# Substitutions in a minibinder against a bacterial dTTP/UTP pyrophosphatase

Target sequence: MSRRLVLASASPRRRQLLGWLGVDFEVDPAAVDETQRPGEAPTDFVCRMATEKAKAVATRHPGAVVLAADTEVVLNGEALGKPGTRDRAAEMLSRLSGRTHQVLSAVAVGDGAALQTRLVRSEVRFSRLTPAAIAWYVETGEPLDKAGAYALQGRGAALVARVEGSPTGIIGLPLEETAALLAAAGVEVPWCR

Starting binder sequence: HLTEEEIAQKQFYVRAGKKAFKGDSDESIEDYENGEITKEELISQIKTYYKEMKDFIADKMSQ

Modelled complex:
Amino acid sequence: MSRRLVLASASPRRRQLLGWLGVDFEVDPAAVDETQRPGEAPTDFVCRMATEKAKAVATRHPGAVVLAADTEVVLNGEALGKPGTRDRAAEMLSRLSGRTHQVLSAVAVGDGAALQTRLVRSEVRFSRLTPAAIAWYVETGEPLDKAGAYALQGRGAALVARVEGSPTGIIGLPLEETAALLAAAGVEVPWCR
Amino acid sequence: HLTEEEIAQKQFYVRAGKKAFKGDSDESIEDYENGEITKEELISQIKTYYKEMKDFIADKMSQ
């Protein structure tokens, strides 16, 4: 009765979060070009990424429901991306320090015939970060592959003064919205029943 | 003798300290330009951030 579910993500955090819903699923990571287009708003970018990832994986899994997500950290209208290096991580953290930024998470659920996408916005305020805090966090290595150079599900939680919105959306998969989309797509979700 | 790794790590601390100072200072300058703080407050904040950077770098250089 429940449709087969495929998670189109390699993210360990998304796999863990999806597992909290108590659903069975396979993992088949998407391989799409994640380059932001010139002039593309961060909201359009994150939704397009989730949609493209879901479409790419759906072609490999006829009859299955595919779930994809994308998450962007936005400061003053700019999507920050992943730092990749220690120096870029320190720079991003210094820009986020003491400020409020947005985290945009898009979730796309469906199959090759029908795909629904939801955009979830959250706000995160960082405490002011001393040079020592920035250096310490960068030295953990945690920020290097994370949008905005931090992870709320990890040591980066210590940098966060306030959250408004979806905590799981900030981590990378907004679970309330995901559960609703999965149920609507014919995946049995214990949390919904 | 310091190893190449130890030299690189100390160099990273200098750059990280400078980046933190720039981020703090940029925020204070914006606050001043937006009328949220006075010129005296701006100067005081930048002096505080500069001292903090110097102390951090000095501490890391002495380790």

## The site

The target was a bacterial dTTP/UTP pyrophosphatase, and the 63-residue minibinder met it with two helices. The site comprised helical target residues from R86 to S94 and from P131 to E139, along with R99 on a strand and nearby loop residues such as R128.

The binder's first helix supplied most of the interface, from Q9, F12 and Y13 at one end to E27 and E30 at the other. Its second helix added Y49, E52 and F56.

All structures and binding outcomes here were computed, and none was measured. Each mutant was compared with the baseline, meaning the best design up to that point.

## G to R at position 23

Substituting G to R at position 23 was predicted to be very harmful. In the binder's first helix, G23 had only grazed target S94 and R99, and with arginine the model found no reliable pose. A long, positive side chain may have been hard to accommodate so close to the target. The starting design remained the baseline.

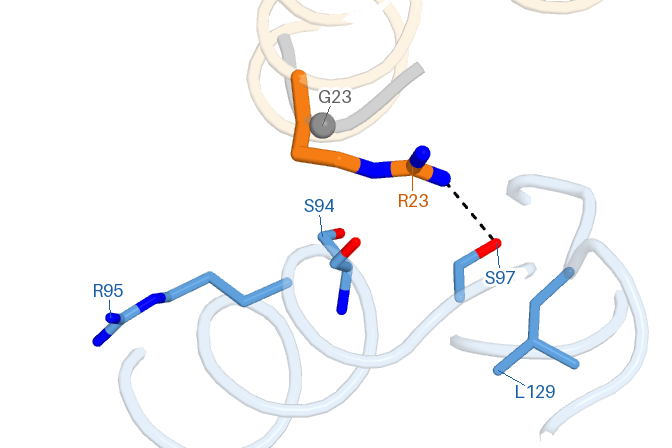
G to R at position 23, with the old residue in gray, the new one in orange and target S94, R95, S97 and L129 in blue. Dashes in these pictures mark polar contacts in a single prediction; a bond that most other predictions lack is treated as absent in the text.

## F to Y at position 56

The change of F to Y at position 56 was predicted to impair binding severely. Binder F56 had rested against target P131, A132 and A135, whereas the mutant could not be placed with confidence. Tyrosine adds only a hydroxyl, which this nonpolar patch probably could not satisfy with a hydrogen bond. F56 was kept.

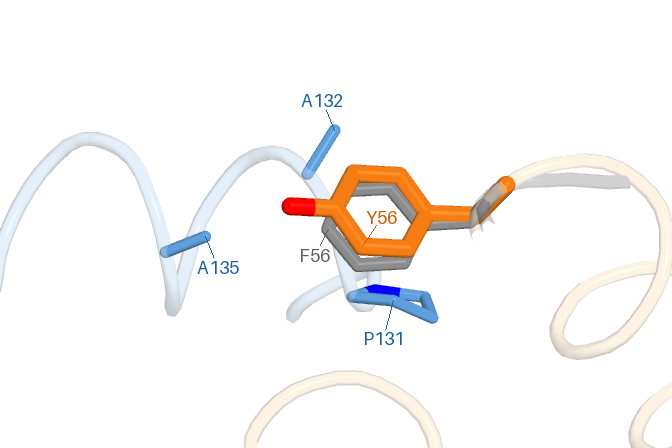
F to Y at position 56, overlaid on the baseline pose beside target P131, A132 and A135.

## Y to T at position 49

With Y to T at position 49, the design was less likely to bind, by the model. Binder Y49 had lain against target R128, which the shorter threonine scarcely reached. An aromatic ring offers arginine a broad surface, and losing it plausibly explained the setback. Tyrosine stayed.

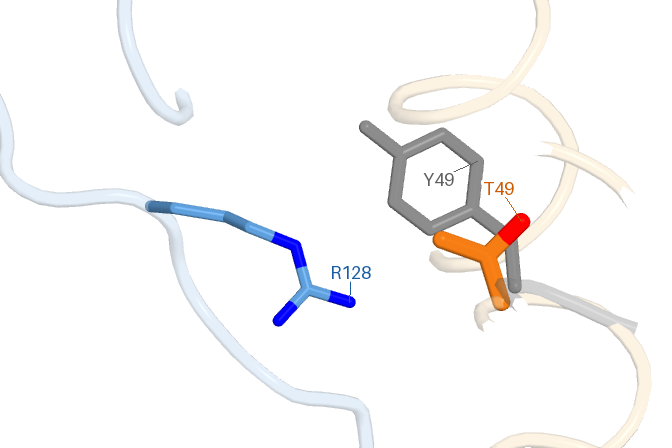
Y to T at position 49, beside target R128.

## E to A at position 27

Substituting E to A at position 27 was predicted to improve binding. On the binder's first helix, E27 had leaned on target R99, while alanine hardly met it, so the contacts did not explain the gain. Alanine's strong preference for helices may have contributed. This mutant became the baseline.

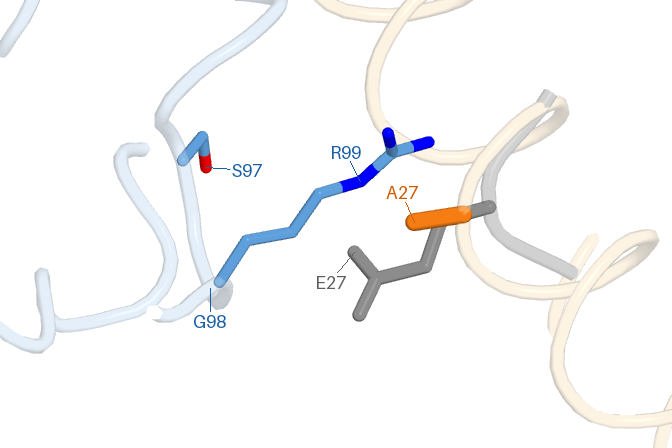
E to A at position 27, near target S97, G98 and R99.

## Y to R at position 13

Y to R at position 13 was predicted to diminish binding sharply. Binder Y13 had packed against target A135 and E139 and formed a hydrogen bond to the latter. Although arginine might seem a good partner for glutamate, no dependable complex emerged, suggesting that charge could not replace the ring's fit. The substitution was dropped.

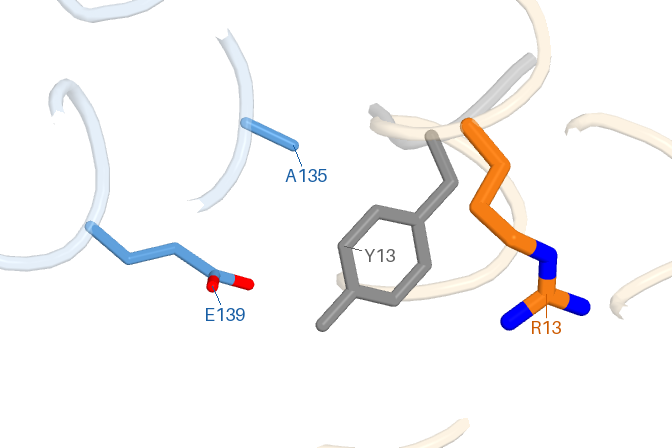
Y to R at position 13, overlaid on the baseline pose beside target A135 and E139.

## F to M at position 12

The mutant with F to M at position 12 was far less likely to bind, by the model. Binder F12 had bridged the site's two helical stretches, touching target R86, A135 and V138. Methionine left the pose uncertain, perhaps because a flexible chain filled this space less well than a flat ring. The baseline was unchanged.

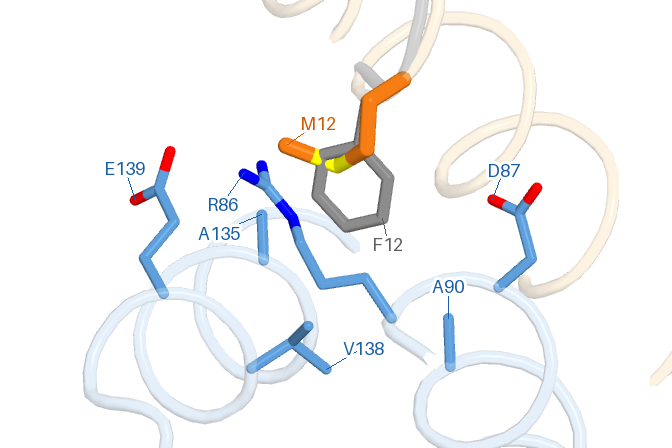
F to M at position 12, overlaid on the baseline pose among target R86, D87, A90, A135, V138 and E139.

## E to Y at position 52

Changing E to Y at position 52 was predicted to be harmless, with no clear benefit. Binder E52 had formed a salt bridge with target R128, whereas tyrosine lay against target T130 and P131.

Elsewhere, binder D24 traded its salt bridge to target R128 for hydrogen bonds to that residue and target S97. Binder S28 gained a hydrogen bond to target R128, and binder F12 lost touch with target A135. Gains and losses apparently balanced, and E52 was retained.

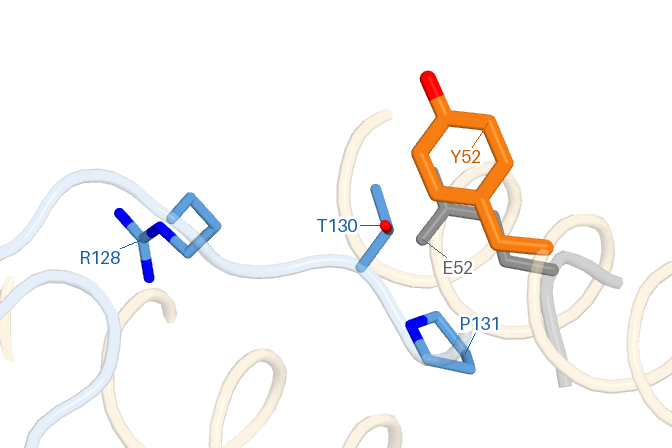
E to Y at position 52, near target R128, T130 and P131.

## F to W at position 12 and A to Y at position 20

Together, F to W at position 12 and A to Y at position 20 were predicted to be highly harmful. Binder F12 had sat against target R86, A135 and V138, and binder A20 against target P131. With both enlarged, the model reached no convincing arrangement. Crowding was a likely cause, though neither substitution could be singled out, and neither was kept.

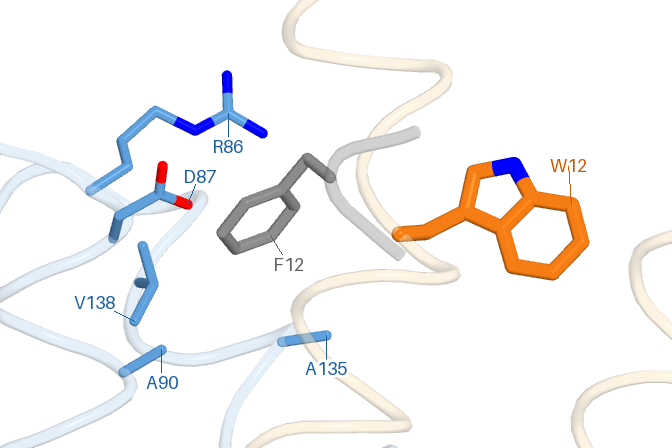
F to W at position 12, overlaid on the baseline pose among target R86, D87, A90, A135 and V138.

## F to L at position 12 and K to E at position 19

Combining F to L at position 12 with K to E at position 19 was predicted to impair binding. Leucine kept target V138 and reached E139 but gave up R86 and A135. Glutamate, like the lysine before it, met target A90, E91 and S94, but it lost D87 and brought negative charge to an acidic patch.

Binder Q9 also lost its hydrogen bond to target R86, and binder Y13 its hold on target E139. New packing of binder A16 against target I134 and A135 evidently did not compensate. The two substitutions' effects could not be separated, and both were dropped.

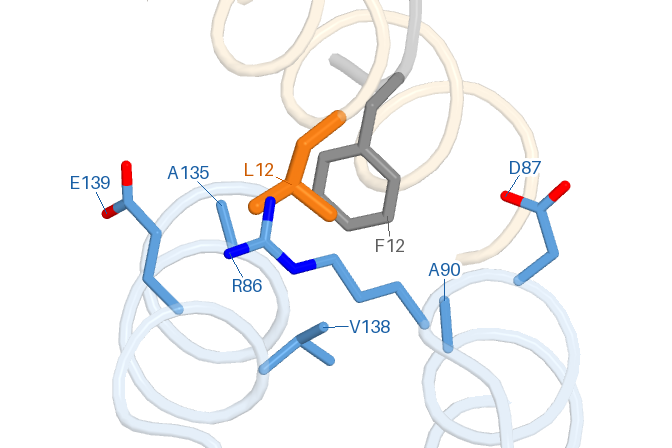
F to L at position 12, among target R86, D87, A90, A135, V138 and E139.

## K to I at position 19

K to I at position 19 was predicted to leave binding about the same. Isoleucine preserved the packing against target A90 and E91, without lysine's contact with target D87 or its backbone hydrogen bond to target S94. A positive charge therefore seemed dispensable here. The baseline kept K19.

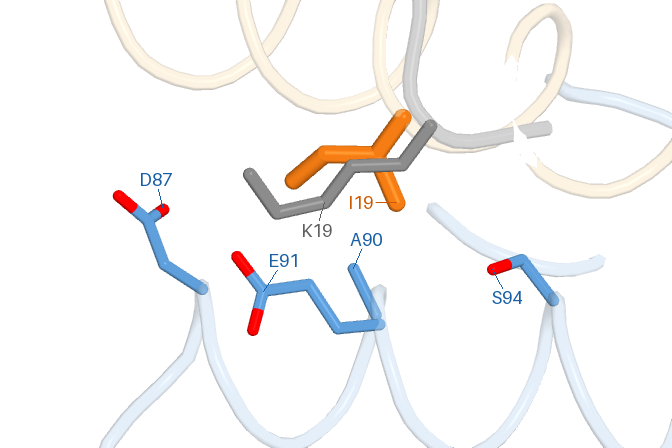
K to I at position 19, near target D87, A90, E91 and S94.

## Q to E at position 9 and A to Y at position 27

The pairing of Q to E at position 9 and A to Y at position 27 was predicted to diminish binding greatly. Binder Q9 had formed hydrogen bonds to target R86 and E139, and binder A27 had just brushed target R99. The mutant had no trustworthy pose. Glutamate lacks glutamine's hydrogen-bond donor and could have repelled target E139, while tyrosine could have been too bulky. Either or both may have been responsible, and the baseline stood.

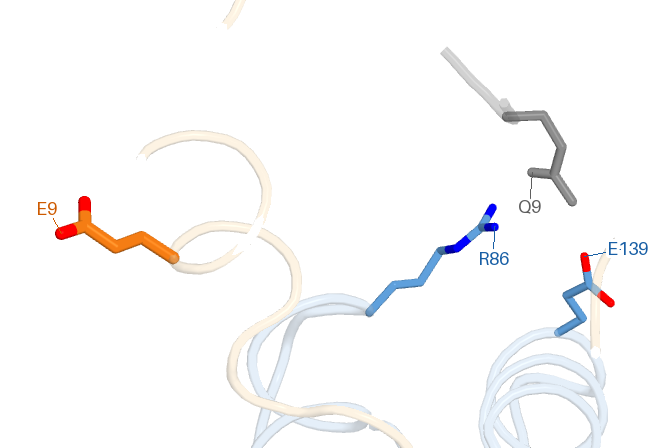
Q to E at position 9, overlaid on the baseline pose beside target R86 and E139.

## A to V at position 16

Substituting A to V at position 16 was predicted to boost binding. In the binder's first helix, alanine had made only a glancing contact with target A90. Valine reached target P131, I134 and A135, probably filling spare nonpolar space, although binder F12 lost its contact with target A135. V16 joined A27 in the baseline.

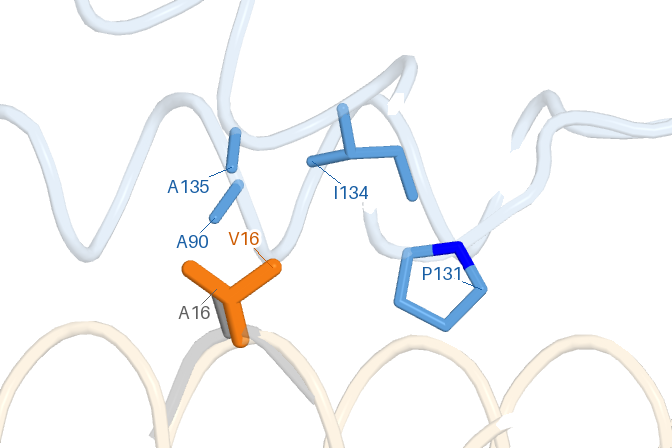
A to V at position 16, near target A90, P131, I134 and A135.

## F to I at position 12

With F to I at position 12, the design was much less likely to bind, by the model. Binder F12 had still touched target R86 and V138, but isoleucine made no consistent contact, and binder Q9 lost its hydrogen bond to target R86. As with methionine, hydrophobicity alone seemed insufficient without the ring's shape and reach. F12 stayed.

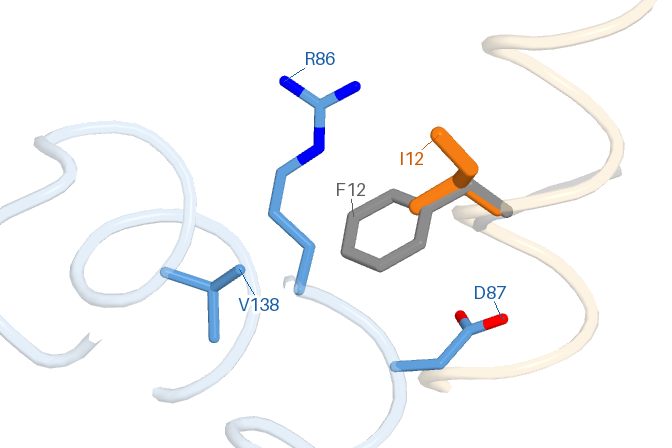
F to I at position 12, near target R86, D87 and V138.

## K to F at position 19 and D to N at position 24

Together, K to F at position 19 and D to N at position 24 were predicted to be helpful. Binder K19 had touched target D87, A90 and E91. Phenylalanine kept the latter two and made a backbone hydrogen bond to target S94.

Further along the first helix, binder N24 still lay against target R128, but replaced aspartate's salt bridge with hydrogen bonds to target S97 and the backbone of target L129. An amide can both donate and accept hydrogen bonds, which may have suited these loops. Binder F12 also gained contact with target D87, and binder A27 with target R99. Neither substitution was tested alone, so the credit belonged to the pair, and both were carried forward.

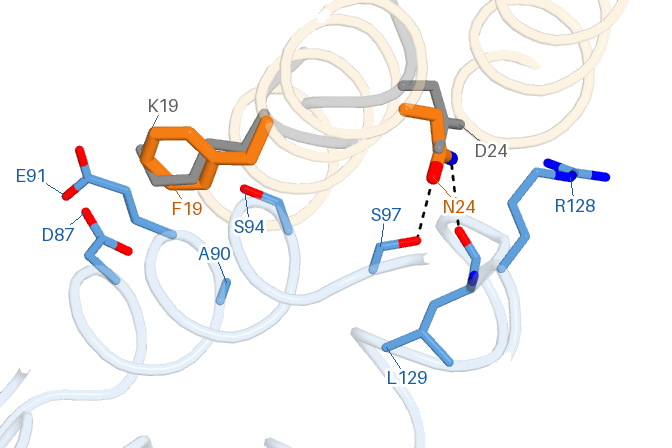
K to F at position 19 and D to N at position 24, with target D87, A90, E91, S94, S97, R128 and L129.

## M to R at position 53

M to R at position 53 was predicted to impair binding severely. On the binder's second helix, M53 had only skimmed target P131, yet the mutant could not be positioned reliably. So slight a contact did not explain the loss, though arginine may have buried a charge or disturbed the packing between the binder's helices. Methionine was retained.

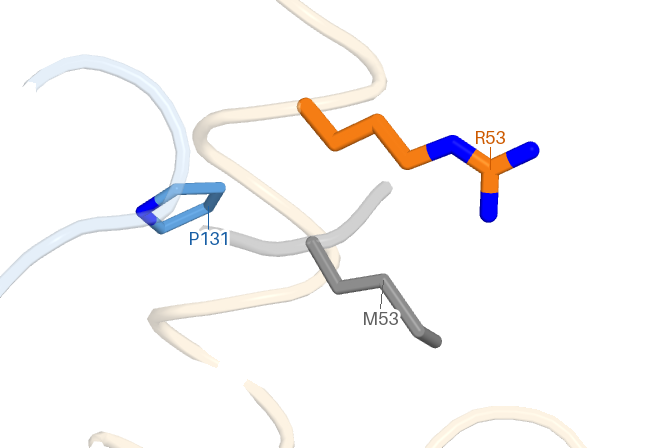
M to R at position 53, overlaid on the baseline pose beside target P131.

## The final design

The best design overall combined A to V at position 16, K to F at position 19, D to N at position 24 and E to A at position 27. By the model, it was far more likely to bind than the start, and its interface was predicted with confidence.

Final binder sequence: HLTEEEIAQKQFYVRVGKFAFKGNSDASIEDYENGEITKEELISQIKTYYKEMKDFIADKMSQ

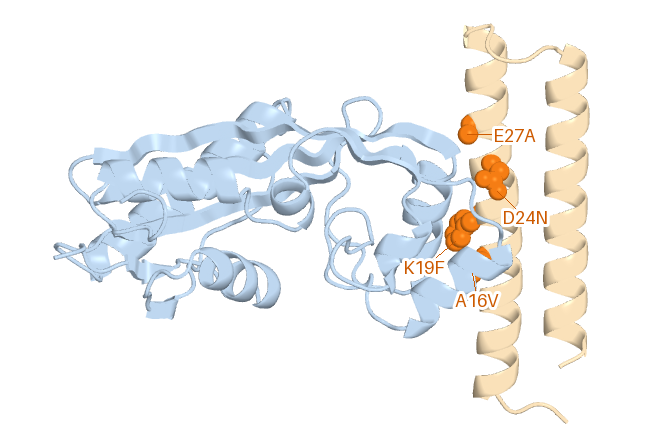
The whole final complex, with the target in pale blue, the binder in pale orange and side chains that differ from the start as orange spheres.

## What this target wants from a binder

The predictions favored closely fitted nonpolar side chains along the target helix from P131 to E139. On the binder, this meant phenylalanine at 12 and 56, tyrosine at 13 and valine at 16, with alanine retained at 20.

Around that core, the favored design paired binder Q9 with target R86 and E139, binder R15 with target D87, binder E30 with target R99, and binder Y49 and E52 with target R128. Alanine was preferred to glutamate at binder position 27, and binder F19 and N24 were favored as a pair. Binder positions 19 and 52 had some latitude, tolerating isoleucine and tyrosine respectively.

The predictions argued against arginine at binder positions 13, 23 and 53, an added hydroxyl at 56, and a short threonine at 49. Every mutant that replaced binder F12 fared worse. Glutamate at binder position 9 or 19 and tyrosine at 20 or 27 also warranted caution, although each appeared only alongside another substitution.